User: Here is a 65-residue minibinder and its target, S-adenosyl-L-homocysteine hydrolase from Sphingomonadales.

Target: MGNFIKSTLAAAVLLAVPLNAAHAACWTETAISAAKVRDMETMLMVSALRCRASDPGILPAYNNFVRASRVALTQVNDTLRRQFADQGGLNGYDRYVTSIANRYGAGAEGLNCDDMSSILAAAQAERGSLAGLARLATAANVEPVLTGSRCALVVASRR

Starting design: ESYEFKFDGTTIIILFNDNDDVFIFIEEPNGKGTIYRIRGDDDDDDLDDAIFKILFYVLFTISSR

The predicted pose of the binder on its target:
Amino acid sequence: MGNFIKSTLAAAVLLAVPLNAAHAACWTETAISAAKVRDMETMLMVSALRCRASDPGILPAYNNFVRASRVALTQVNDTLRRQFADQGGLNGYDRYVTSIANRYGAGAEGLNCDDMSSILAAAQAERGSLAGLARLATAANVEPVLTGSRCALVVASRR
Amino acid sequence: ESYEFKFDGTTIIILFNDNDDVFIFIEEPNGKGTIYRIRGDDDDDDLDDAIFKILFYVLFTISSR
């Protein structure tokens, strides 16, 4: 009799506590990787614009990077668009990506044109590999804003 | 492709990104930048109108300072 009651209470607690947090617009690892790549791409765009006078090759290099990475960047944009389906749809997505550009464009101190040129060269070397671009974004310490919680990992303890 | 011009010490750059977006970069004399994004469409008239509206708003705001 006691085991029967304990089992019922444990199931109710698991259902009541984690489910509300886990279902509301959470960010998967795929969505987080997409946000990292989009954030880095925008950082490189703003840097190309800001550094254009001191480094005349940076803006053409940025345009070449985007062209070479078009398939990966389209997949990134589609993933992010889906993340905003219940957060304003296309308008929510547009506000999100515009806010990234404004964050970098607000005159962030410490942006070094040589550093940005080096990151851009590394991005070009990924040759449109989405996984490669996501790893580069992590290595470059790109920290995207997430508009929700990360998705909970329910089975992380099984090896 | 980008187009750059200056107005009253402010630099304005219009960037046609190959990723089908248009960006308008506004850099104030103090180095602060603002970016407007217009998602590119096949309809050039709607795109031109959006660009002109943003530019007019920016130039009006600068003139009122």

How does the binder sit?

Expert: It lays a four-stranded sheet against the target's helices. Binder I13, L15, F23, F25 and I35 cover a hydrophobic patch formed by target M45, V46, L49 and A101. Around it, binder E4, D18, D21 and E27 pair with target arginines, while binder R37 and R39 pair with target D94. Every structure and binding outcome here is computed, not measured. Each mutant is compared with the template, meaning the best design so far.

User: Binder F23 touches target M45, and I35 touches M45, V46 and A101. How would you characterise the impact of F23W+I35L on the bound state?

Expert: It is predicted to be greatly stabilised, and this mutant becomes the template. W23 keeps target M45 and also reaches V97 and A101. L35 leaves M45, holds V46 and A101, and makes a backbone hydrogen bond to N102. The larger ring plausibly fills more of the patch, though the two mutations share the credit.

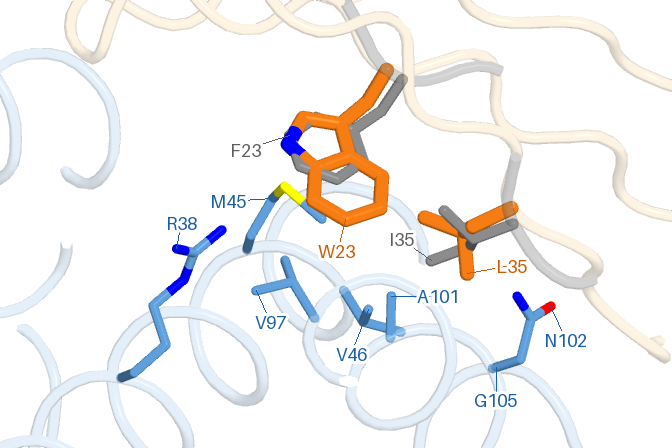
F23W+I35L near target M45, V46, V97, A101 and N102, with old side chains gray, new ones orange and target residues blue. Throughout, dashed lines are the polar contacts of just the one model drawn; the text goes by what most predictions agree on, which may be fewer bonds.

User: In a binder loop, D18 forms a salt bridge with target R67 and a backbone hydrogen bond to R70, while N19 bonds to N77. What does D18N+N19A do to affinity?

Expert: It lowers predicted affinity sharply, so the template stays. N18 bonds to target E41 and N77, and A19 touches T74. Elsewhere, binder E4, N17 and G33 lose their links to target R52, Y62 and G105. The loop change may unsettle the wider interface.

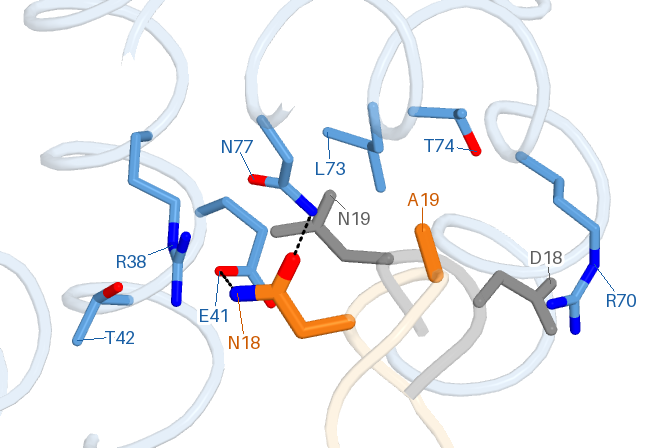
D18N+N19A near target E41, R70, T74 and N77, with the old binder laid onto the new pose.

User: Binder L15 rests on target M45, and R39 lies against L90 and pairs with D94. Is L15I+R39F a stronger binder than the template?

Expert: No, it is predicted to be weaker and is set aside. I15 touches target M45 and L49, while F39 meets D94 with no charge to offer. The pose shifts, and the salt bridges to target R52 from binder E4 and to R67 from binder D18 break. Lost charge pairing may contribute, but neither mutation is isolated.

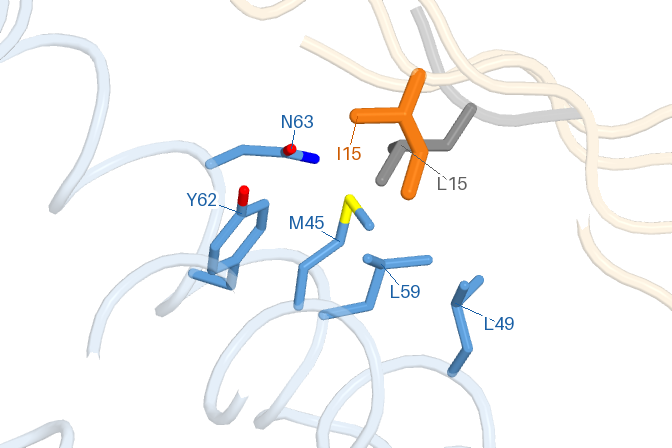
L15I near target M45, L49, L59 and Y62.

User: Take L15I+F25L, where binder L15 touches target M45 and F25 touches L49. Is binding diminished?

Expert: Yes, greatly, in the prediction, and the template stands. I15 reaches target M45 and L49, and L25 still meets L49, but binder L35 loses V46. A smaller side chain at 25 or a beta-branched one at 15 might fit less well; the contacts explain little.

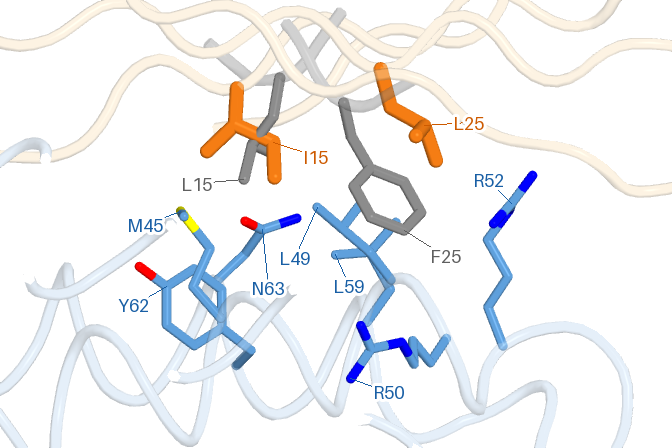
L15I+F25L near target M45, L49, R50 and R52.

User: Binder R37 pairs with target D94 and lies against V97, close to the like-charged R38. L15 contacts target M45. Tighter or looser binding after L15W+R37L?

Expert: Much looser, as modelled, so neither is kept. W15 spreads over target M45, L49, L59 and Y62, while L37 touches D94 without a salt bridge. Binder N17 and D21 lose their bonds to target Y62 and R38. The extra hydrophobic contact apparently cannot offset the polar losses.

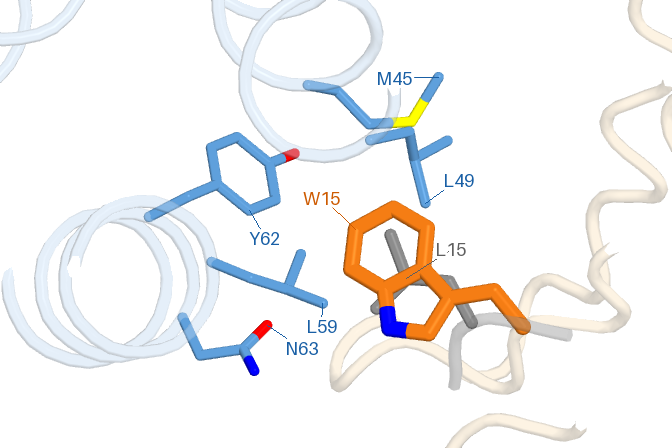
L15W near target M45, L49, L59 and Y62.

User: Binder N17 hydrogen-bonds to target Y62. How does N17H affect the bound state?

Expert: It is predicted to be stabilised, and N17H joins F23W+I35L in the template. H17 bonds to target E41 as well as Y62, and nestles against Y62 and V66. Binder D18 switches its salt bridge from target R67 to R70, and D21 lets go of R38. Histidine probably suits this spot because its ring can both pack and hydrogen-bond.

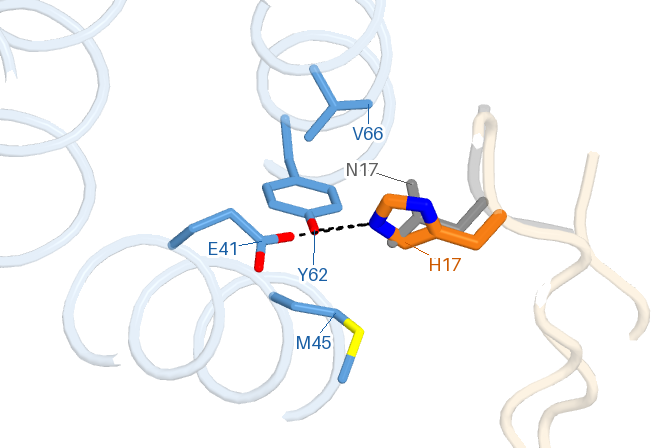
N17H near target E41, M45, Y62 and V66.

User: Binder E27 now pairs with target R52, and R37 still holds D94 and V97. What does E27Q+R37H do to affinity?

Expert: Predicted affinity falls steeply, and the mutant is dropped. Q27 hydrogen-bonds to target R52, and H37 retains V97 but misses D94. Both mutations give up a salt bridge, so either could be responsible.

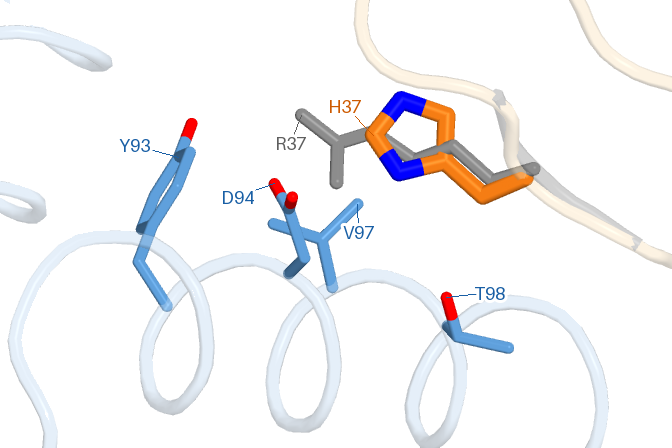
R37H near target Y93, D94, V97 and T98.

User: Binder D18 touches target V66 and pairs with R70. Is D18P stronger than the template?

Expert: No, it is predicted to be about equivalent, so D18 stays. P18 sits against target N63, V66 and R67. That packing may compensate for the salt bridge, which suggests this position can do without a charge.

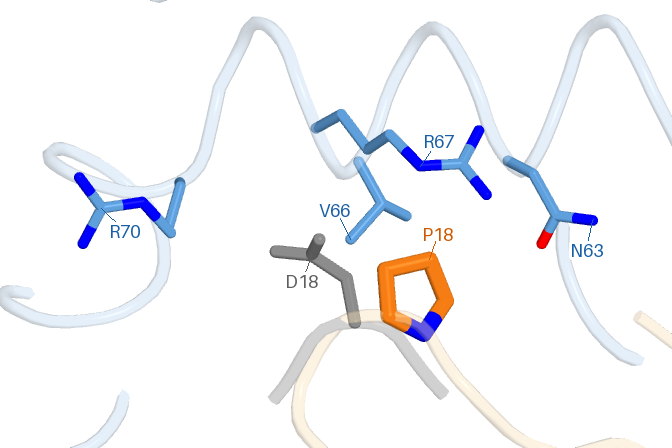
D18P near target N63, V66, R67 and R70.

User: R37N replaces the binder arginine that reaches target D94 and V97. Is binding diminished?

Expert: Yes, the computed loss is large, and R37 stays. N37 only grazes target T98, and binder D18 loses its pairing with R70. Asparagine seems too short and lacks the charge for D94. The earlier leucine and histidine mutants lose that salt bridge too, so arginine appears valuable despite target R38 nearby.

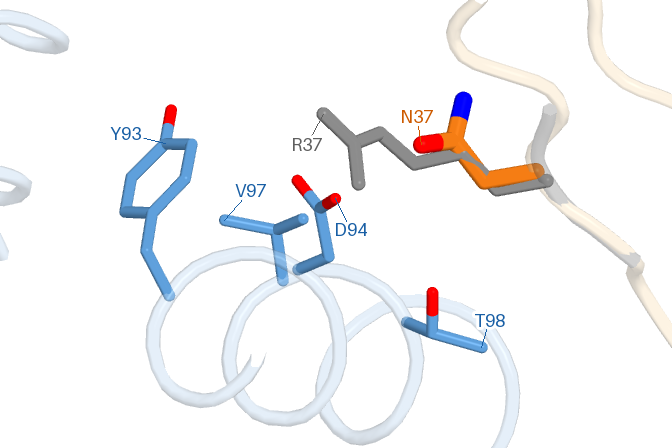
R37N near target Y93, D94, V97 and T98.

User: Binder T11 just brushes target R52. Tighter or looser after T11D?

Expert: Far looser, by prediction, leaving the template unchanged. D11 forms a salt bridge with target R52, but binder E4 loses its hold on that arginine, and G31 loses its backbone bond to R50. The new acid seems to compete with an existing partner.

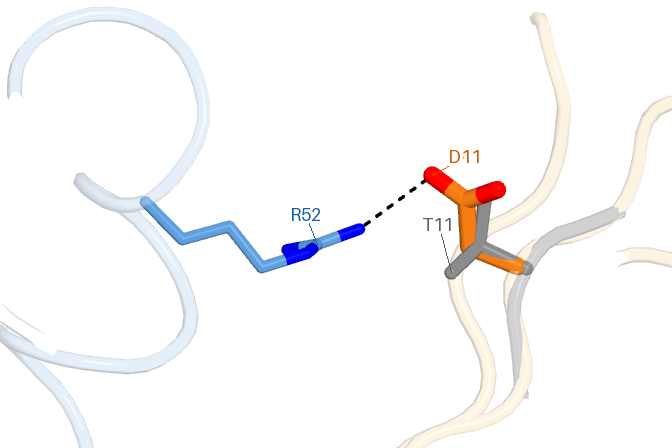
T11D near target R52, with the old binder laid onto the new pose.

User: Binder E4 lies against target R52 and pairs with it, while L15 touches M45. What is the impact of E4R+L15I on the bound state?

Expert: It is predicted to be strongly destabilised, and neither mutation is kept. No reliable pose emerges, so there are no new contacts to read. Repulsion between R4 and target R52 is plausible, but L15I is also present and appears in other weakened mutants.

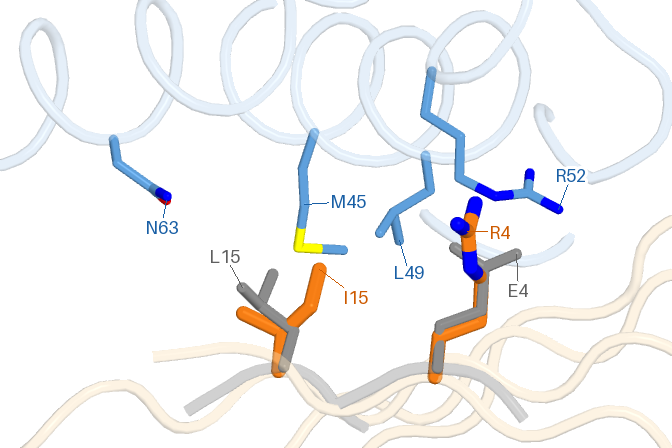
E4R+L15I near target M45, L49 and R52, with the mutant laid onto the template's pose.

User: Binder G33 makes a backbone-to-backbone hydrogen bond with target G105. What does G33E do to affinity?

Expert: It cuts predicted affinity heavily, so G33 remains. E33 pairs with target R50, but the G105 bond disappears, as do the links from binder E4 to target R52 and from H17 to E41. A long, charged side chain may pull the sheet out of position.

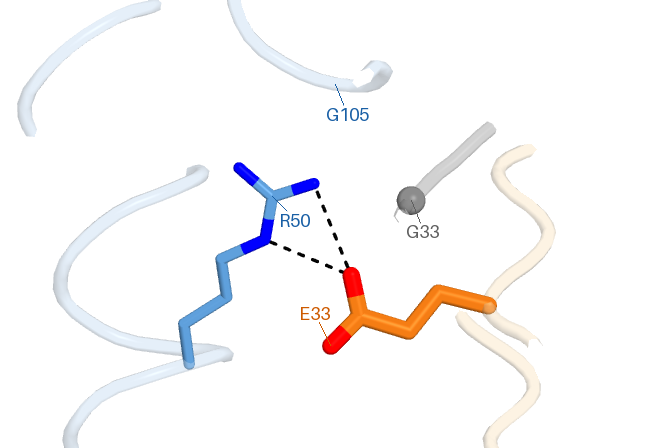
G33E near target R50 and G105.

User: Binder L15 meets target M45, and R39 meets L90 and D94. Is L15T+R39Q a stronger binder?

Expert: No, it is expected to be far weaker, and the template holds. The mutant has no dependable pose. Threonine offers less hydrophobic surface and glutamine cannot form the salt bridge to target D94, but their effects cannot be separated.

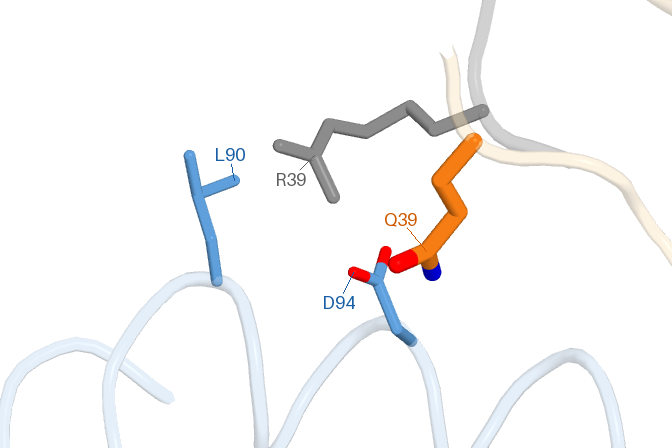
R39Q near target L90 and D94, with the mutant laid onto the template's pose.

User: Back at binder G33, with its backbone bond to target G105, is binding diminished by G33A?

Expert: No, predicted binding is essentially undiminished, though the template keeps glycine. A33 preserves the bond and rests its methyl group against target G105. Alongside G33E, this suggests that a small side chain is tolerated because the backbones can still meet.

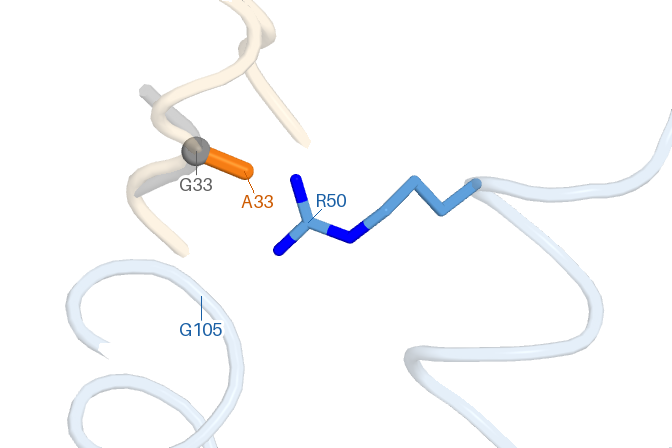
G33A near target R50 and G105, with the old binder laid onto the new pose.

User: E4D shortens the binder acid that touches and pairs with target R52. Tighter or looser?

Expert: Neither, really, in the prediction, and E4 stays. D4 keeps both the packing and the salt bridge, although binder E27 loses its own pairing with target R52. Charge seems to matter more than length at position 4.

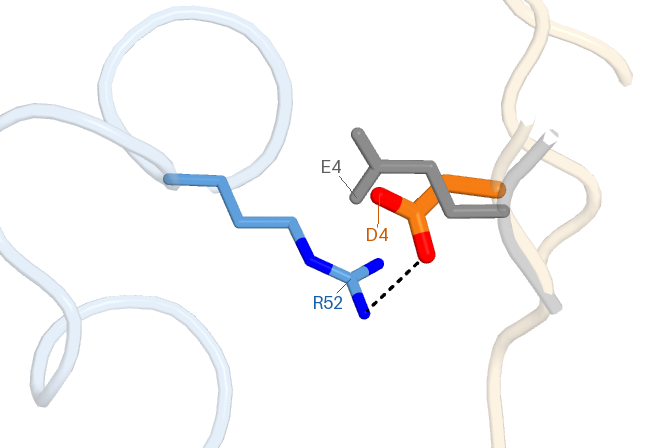
E4D near target R52.

User: Binder L15 contacts target M45. How would you characterise the impact of L15Y on the bound state?

Expert: It is about unaltered, as modelled, so L15 is retained. Y15 touches target M45, L49, L59 and Y62 and hydrogen-bonds to N63. The contacts do not explain why this brings no gain. There is evidently room for a ring, which hints that R37L is the greater liability in L15W+R37L.

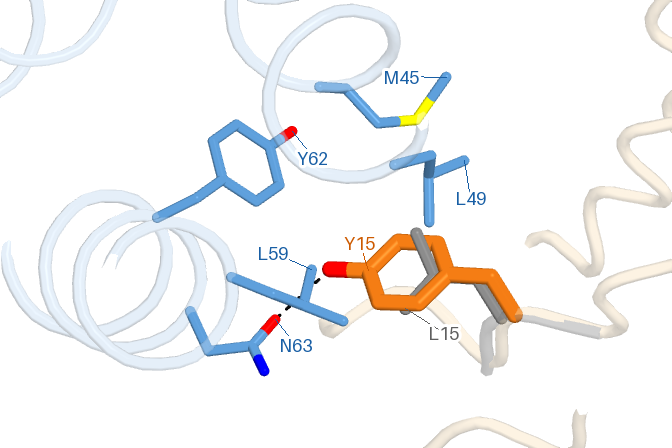
L15Y near target M45, L49, L59, Y62 and N63.

User: Binder I13 sits against target L49 and R52. What does I13H do to affinity?

Expert: It lowers predicted affinity greatly and is not kept. H13 touches target L49 but no longer R52. Binder E27 also loses R52, and L35 loses its packing against N102. A polar ring is probably a poor match for leucine and the hydrocarbon stem of arginine.

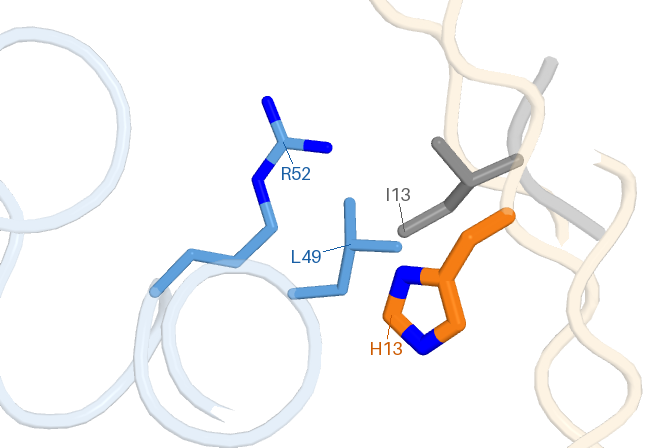
I13H near target L49 and R52.

User: Which design comes out best overall?

Expert: The one carrying N17H+F23W+I35L. It is predicted to bind far better than the starting design, with a confidently modelled interface.

Final design: ESYEFKFDGTTIIILFHDNDDVWIFIEEPNGKGTLYRIRGDDDDDDLDDAIFKILFYVLFTISSR

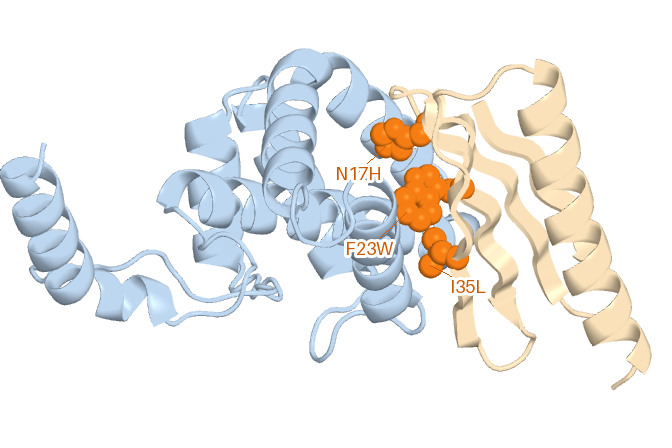
The final complex, with the target pale blue, the binder pale orange and the side chains that differ from the start as orange spheres.

User: What does this target want from a binder?

Expert: The predictions favor a hydrophobic sheet face over target M45, V46, L49, V97 and A101. On the binder, that means W23 and L35, supported only as a pair, along with I13, F25 and leucine or tyrosine at 15. At the edge, they favor histidine at 17, bonding to target E41 and Y62.

They also favor matched charges around that core: an acid at binder position 4 for target R52, and arginine at 37 for target D94. R39 and E27 look worth keeping, though they change only in double mutants. Position 18 accepts aspartate or proline, and position 33 suits glycine or alanine, preserving the backbone bond to target G105.

The things to avoid are a polar ring at binder position 13, a short neutral side chain at 37, and new acids at 11 or 33, whose salt bridges come at the expense of existing contacts.